The target is a BACON domain-containing protein from a marine sediment metagenome, and the sequence used may represent a single domain. Its binding site spans several strands and adjoining loops, mixing hydrophobic, polar and acidic side chains. The binder is a 116-residue nanobody. All structures and binding effects described here come from computational prediction, not laboratory measurement.

Target sequence: MATESQPPFIDEKTSTTVGTPVALTAREIVCSSVTIKAKKANTNPVFVEDTSQVGTNFPLDGAETVTIPINDPRKILIDVTTSGEGVDWIAV

Starting nanobody: EVQLVESGGGQVETGGSLRLSCQASGSISYFNRLAWFRQRPGKEREFVATISTADGSTTYGSSVKGRFTISRDNAKSTVYLQMNSLKPEDTAVYYCYAPRGLDYSWGQGTQVTVSS

Numbering is sequential along each chain rather than following an antibody scheme. The target's strands contribute Phe47, Glu49, Leu77 and Asp79, and its loops include Val18 to Ala23 and Pro45. The nanobody meets them with its framework and all three binding loops, CDR1 to CDR3. Every replacement is made in the binder and compared with the parent, the best design up to that point.

## Trial 1

Applied to the parent, Pro99Ile + Arg100Tyr + Tyr104Thr strongly disfavors predicted binding. The variant has no reliable pose. Of these CDR3 residues, Pro99 and Arg100 only graze the target in the parent, whereas Tyr104 rests on the target's Thr20 and Pro21. Losing that ring is a plausible cause, although a change in loop shape could also contribute.

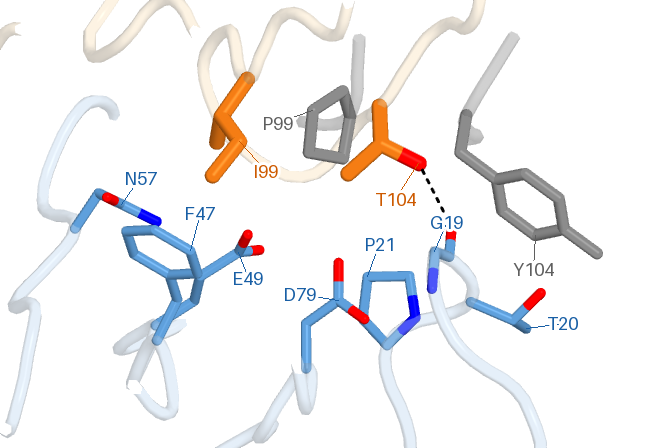
Tyr104Thr and Pro99Ile near the target's Thr20, Pro21 and Asp79, with old side chains gray, new ones orange and target residues blue. Dashes in these pictures mark polar contacts in a single prediction; the description keeps to bonds found in a majority of the models.

## Trial 2

Modelled engagement of the target by the Arg33Lys + Pro99Val variant falls sharply, with no dependable placement. In the parent, CDR1 Arg33 lies against the target's Phe47, hydrogen-bonds to Asn57 and forms a salt bridge with Asp79. Lysine keeps the charge but lacks the flat, multi-donor guanidinium group, which may matter here. Valine's effect cannot be separated.

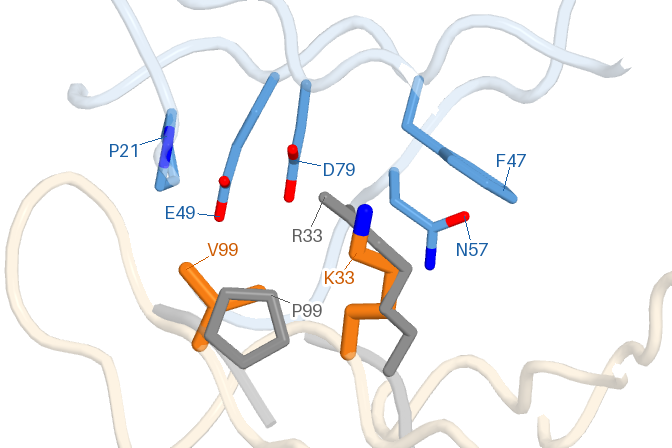
Arg33Lys and Pro99Val with the target's Pro21, Phe47, Asn57 and Asp79.

## Trial 3

Ser29Thr + Pro99Ala + Leu102Phe in the binder greatly strengthens predicted binding, and this variant becomes the parent. CDR3 Leu102 packs only against the target's Leu77, but phenylalanine also reaches Pro21, Val22, Ala23 and Thr51. Fuller coverage of this largely nonpolar patch is the likeliest explanation. Thr29 and Ala99 make no consistent target contact, though either could act indirectly.

Elsewhere, the binder's Arg33 gains a salt bridge and Asn32 gains packing, both with the target's Glu49, while Arg100 settles against target Val54. The hydrogen bonds from binder Arg33 to Asn57 and from binder Trp106 to Gly19 disappear, as does the packing of binder Tyr97 against Asp79.

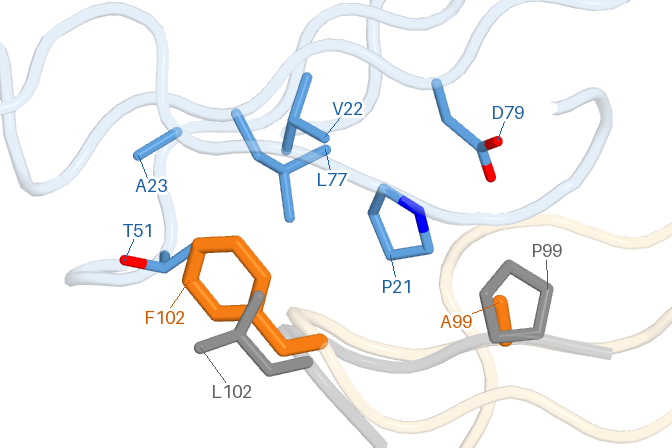
Leu102Phe and Pro99Ala with the target's Pro21, Val22, Ala23, Thr51 and Leu77.

## Trial 4

When Tyr97Phe + Arg100Lys + Tyr104Asn is introduced into the parent, predicted binding declines steeply. No credible complex emerges. CDR3 Tyr97 hydrogen-bonds to the target's Asp79 and Gly19 backbone, and phenylalanine lacks the hydroxyl for such bonds. The variant also gives up the ring at 104 and alters the residue facing target Val54, so the cause is unresolved.

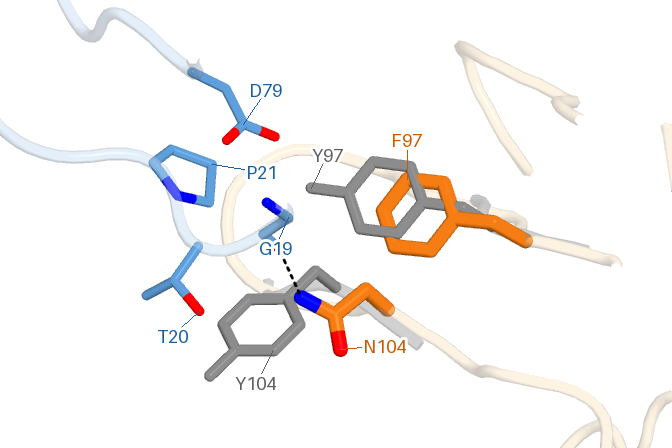
Tyr97Phe and Tyr104Asn with the target's Gly19, Thr20, Pro21 and Asp79.

## Trial 5

If Gly101Ala + Tyr104Asp is introduced, binding is expected to weaken greatly. The pose becomes uncertain. CDR3 Gly101 hydrogen-bonds through its backbone to the target's Glu49, and a side chain may restrict the loop's geometry. Aspartate at 104 also puts a charge where a ring covered target Pro21.

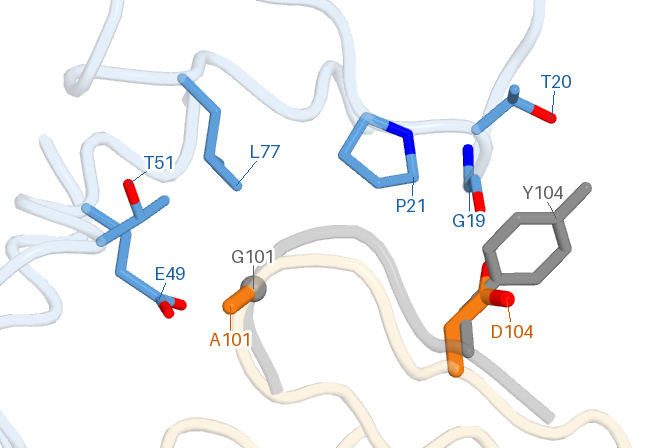
Gly101Ala and Tyr104Asp, overlaid on the parent's pose, with the target's Thr20, Pro21 and Glu49.

## Trial 6

For Thr59Leu + Gly101Arg, the computed result is much weaker binding, despite added contacts. CDR2 Thr59 touches the target's Pro45, and leucine extends to its Pro59 and Asp61. Arg101 keeps the backbone bond to target Glu49, packs against Thr51 and hydrogen-bonds to that residue's backbone. These contacts do not explain the loss.

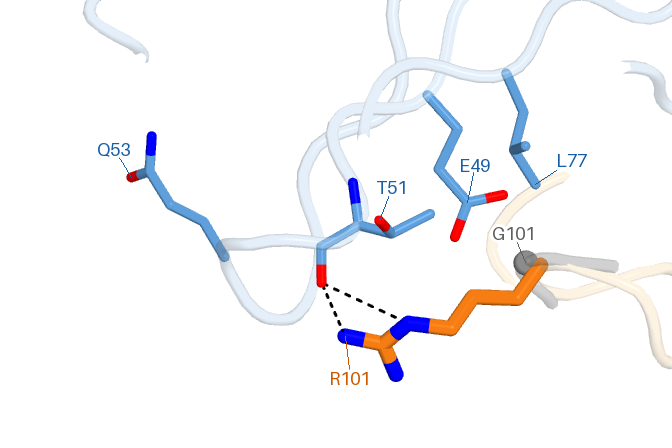
Gly101Arg with the target's Glu49, Thr51, Gln53 and Leu77.

## Trial 7

Applied to the parent, Arg33His + Gly101Asn heavily disfavors modelled binding. The nanobody cannot be placed with confidence. Histidine is shorter than arginine and mostly neutral, so it probably cannot sustain the salt bridges to the target's Glu49 and Asp79. Asparagine may also disturb the CDR3 backbone beside that glutamate.

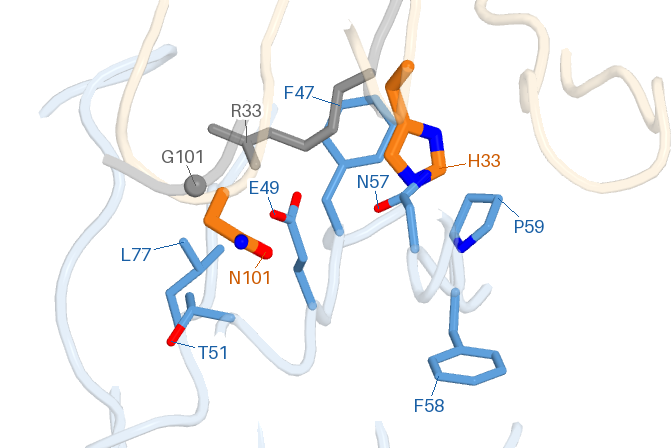
Arg33His and Gly101Asn, overlaid on the parent's pose, with the target's Phe47, Glu49 and Asn57.

## Trial 8

Predicted engagement by the Asn32Tyr + Tyr104Leu variant drops markedly, leaving no settled pose. The parent's CDR1 Asn32 hydrogen-bonds to the target's Glu49 and Gly55 backbone, and through its own backbone to Asn57. A bulky ring may not fit this polar network, and leucine may cover the target's Thr20 and Pro21 less well than tyrosine.

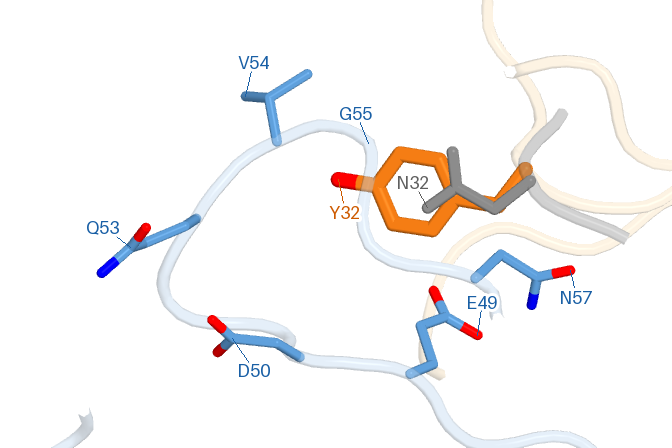
Asn32Tyr with the target's Glu49, Val54, Gly55 and Asn57.

## Trial 9

Arg33Pro + Ala54Pro greatly weakens predicted binding, and no trustworthy pose remains. Proline at 33 removes the charge that pairs with the target's Glu49 and Asp79, and constrains the backbone. CDR2 Ala54 merely brushes target Gly55, so any harm there would more likely arise through loop shape.

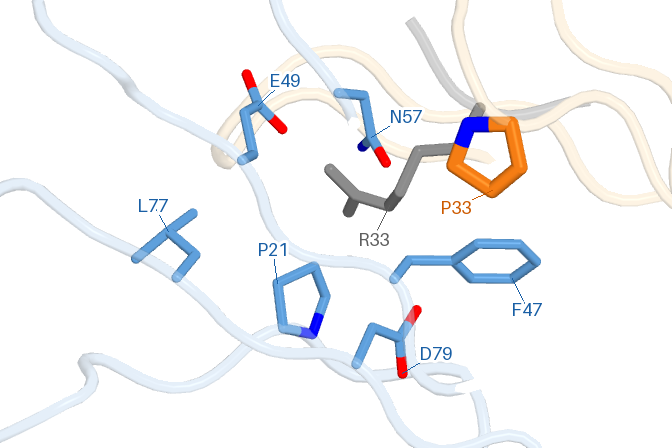
Arg33Pro with the target's Phe47, Glu49, Asn57 and Asp79.

## Trial 10

When Asn32Gly + Phe102Glu enters the parent, computed binding declines sharply. Gly32 loses asparagine's hydrogen bonds and only skims the target's Gly55 and Asn57. Glu102 retains Leu77 alone from the target patch that phenylalanine covers, consistent with a charge suiting that surface poorly. New packing of binder Arg33 against target Pro21 does not compensate.

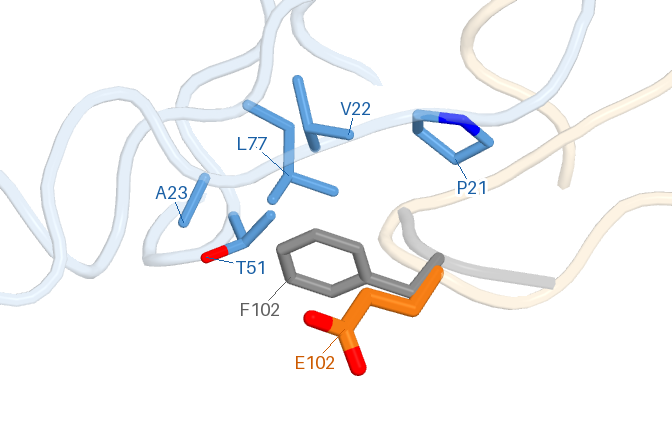
Phe102Glu with the target's Pro21, Val22, Ala23, Thr51 and Leu77.

## Trial 11

If Asn32Asp + Thr59Ala is introduced, binding is predicted to weaken substantially. The complex is no longer well defined. Aspartate matches asparagine in size but cannot donate side-chain hydrogen bonds, and it probably repels the target's Glu49. Alanine at 59 also offers less surface to target Pro45.

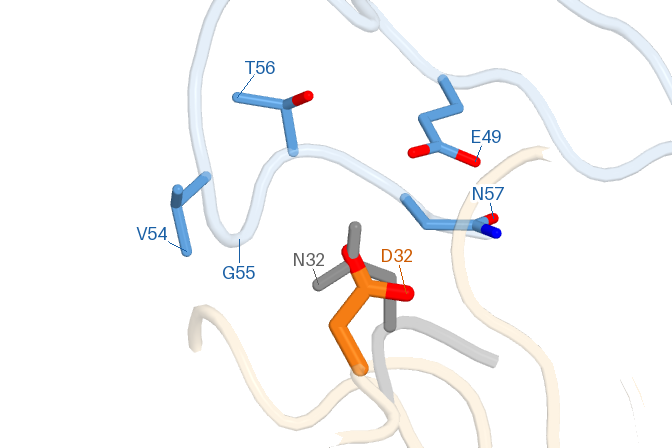
Asn32Asp with the target's Glu49, Gly55 and Asn57.

## Trial 12

Calculation for Arg33Tyr + Phe102Leu + Tyr104Ile gives far weaker binding and no reliable pose. Leucine restores the starting residue at 102, which reached less of the target. Tyr33 cannot form salt bridges and Ile104 lacks a ring, so several contact regions are probably compromised together.

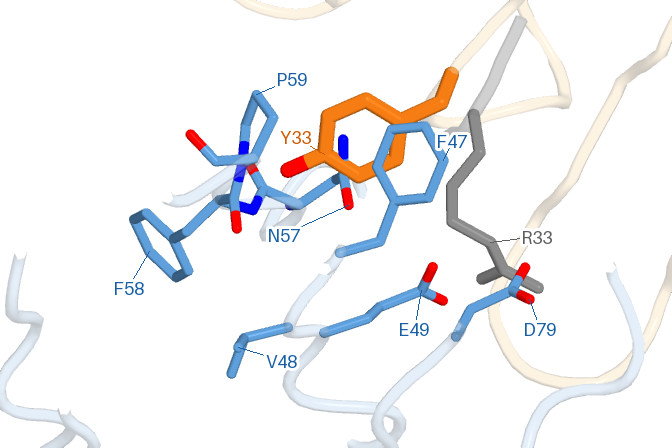
Arg33Tyr, overlaid on the parent's pose, with the target's Phe47, Glu49, Asn57 and Asp79.

## Trial 13

Applied to the parent, Arg33Lys + Gly101Lys strongly disfavors predicted binding. Placement is again uncertain. Both lysines replace residues that contact the target's Glu49, so positive charge near this acid appears insufficient. As in trial 2, arginine's shape may be needed, although the loss of glycine confounds the comparison.

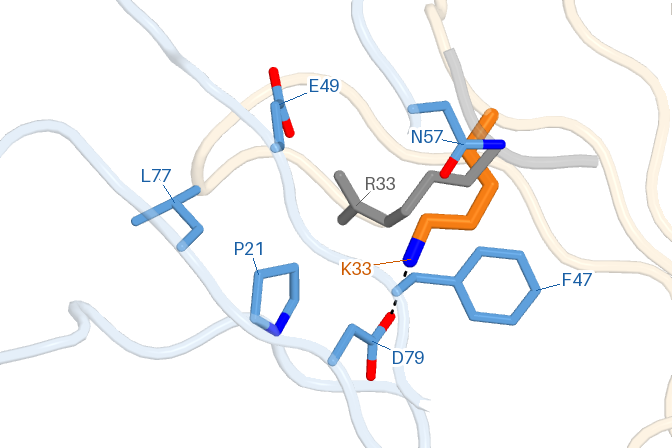
Arg33Lys with the target's Phe47, Glu49, Asn57 and Asp79.

## Trial 14

Modelled engagement by the Gly101Pro + Phe102Tyr variant wanes severely, without a convincing pose. Proline has no backbone NH to donate to the target's Glu49, and it stiffens CDR3. Tyrosine preserves the ring at 102, making proline the more likely cause.

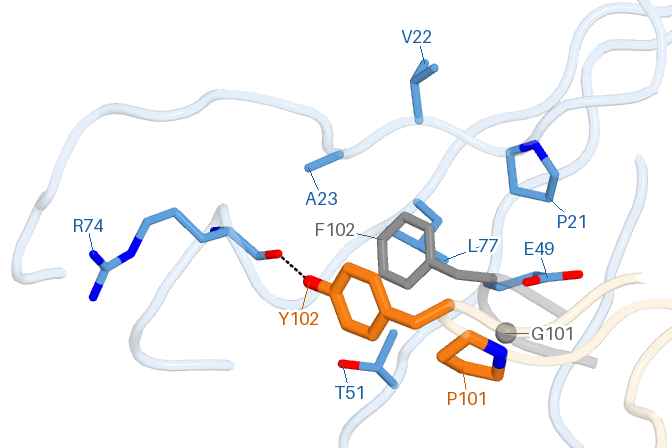
Phe102Tyr and Gly101Pro with the target's Pro21, Ala23, Glu49 and Leu77.

## Trial 15

Tyr97Lys + Phe102Met greatly weakens computed binding and yields no dependable complex. Lysine could in principle pair with the target's Asp79, but it lacks the rigid ring and hydroxyl with which Tyr97 also engages Gly19. Flexible methionine may cover the patch around target Leu77 less effectively than phenylalanine.

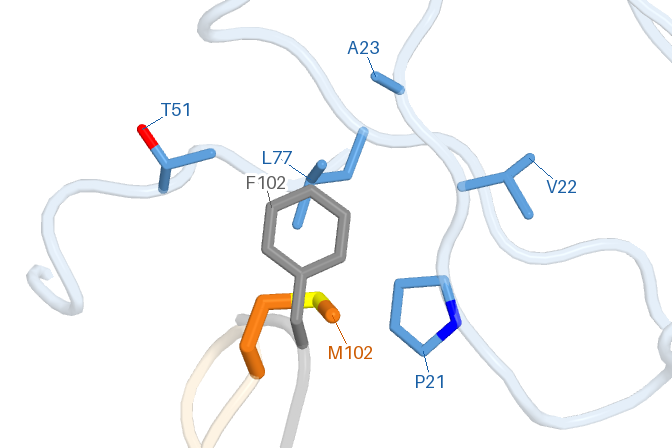
Phe102Met with the target's Pro21, Val22, Ala23, Thr51 and Leu77.

## Trial 16

When Asn32Ser + Arg33Thr + Thr50Ile is introduced, predicted binding falls steeply. No clear pose is found. Both CDR1 side chains become shorter and probably lose their reach to the target's Glu49. Isoleucine enlarges CDR2 Thr50, which lies against target Phe47, but its own effect is obscured.

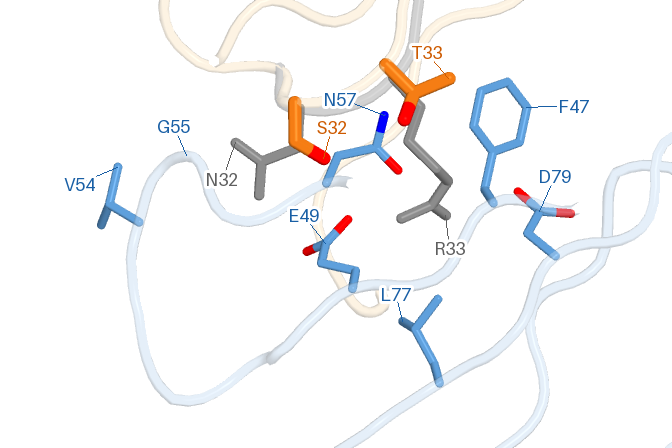
Arg33Thr and Asn32Ser, overlaid on the parent's pose, with the target's Glu49, Gly55, Asn57 and Asp79.

## Trial 17

If Thr59Ile + Phe102Tyr is introduced, binding is expected to improve, and this variant becomes the parent. Ile59 keeps the contact with the target's Pro45 and adds its Pro59 and Asp61. Tyr102 still packs against target Pro21, Val22 and Leu77, and gains a hydrogen bond to the Ala23 backbone. Its contact with Thr51 is lost, as is that of binder Arg100 with target Val54.

Either replacement could account for the gain. Tyr102 also appears in trial 14, and Leu59 makes the same contacts as Ile59 in trial 6, which suggests that those two losses stem from replacing Gly101.

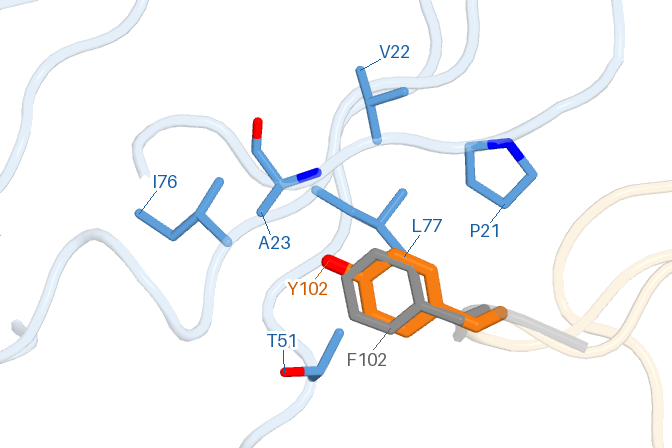
Phe102Tyr with the target's Pro21, Val22, Ala23, Thr51 and Leu77.

## Trial 18

For Arg33Tyr + Gly101Ser + Tyr102Val, the computed result is far weaker binding. The nanobody adopts a different pose. Tyr33 now meets the target's Ile10, Asp11 and Glu12 backbone, Ser101 hydrogen-bonds to its Arg27, and Val102 scarcely reaches its Phe9 and Arg27. Removing the salt bridges and the ring at 102 together probably undermines the original arrangement.

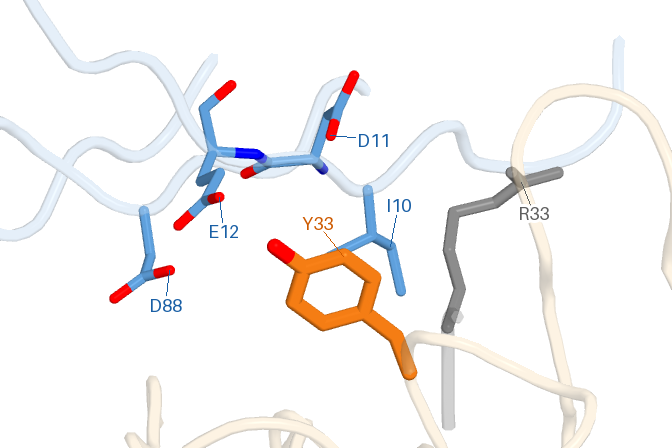
Arg33Tyr with the target's Ile10, Asp11 and Glu12, the parent overlaid on the new pose.

## Final design and target preferences

The best design comes from trial 17 and differs from the start by Ser29Thr + Thr59Ile + Pro99Ala + Leu102Tyr. It is predicted to bind far better than the start, with a confidently modelled interface.

Final nanobody: EVQLVESGGGQVETGGSLRLSCQASGSITYFNRLAWFRQRPGKEREFVATISTADGSTIYGSSVKGRFTISRDNAKSTVYLQMNSLKPEDTAVYYCYAARGYDYSWGQGTQVTVSS

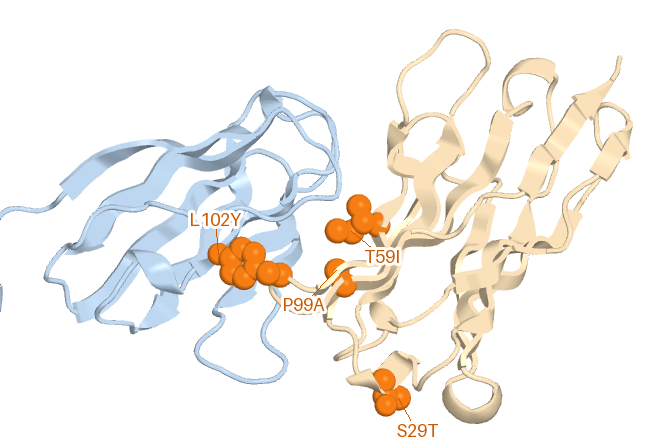
The final complex, with the target pale blue, the binder pale orange and side chains that differ from the start as orange spheres.

Because replacements were always combined, individual preferences are inferences. At the target's acidic center, the predictions favor binder Arg33 bridging Glu49 and Asp79, Asn32 and the Gly101 backbone bonding to Glu49, and Tyr97 linking Asp79 to Gly19.

Around this center, they favor an aromatic residue at binder position 102, covering the target's Pro21, Val22 and Leu77, with tyrosine also bonding to Ala23. Binder Tyr104 suits target Thr20 and Pro21, and isoleucine at binder position 59 suits target Pro45 and Pro59. The binder's Thr50 and framework Phe37 and Phe47 supply further packing, although the two phenylalanines are untested.

The predictions argue against replacing binder residues 32, 33, 97, 101 or 104, since every variant that does so fares much worse, even with conservative chemistry. They also disfavor small or charged side chains at 102.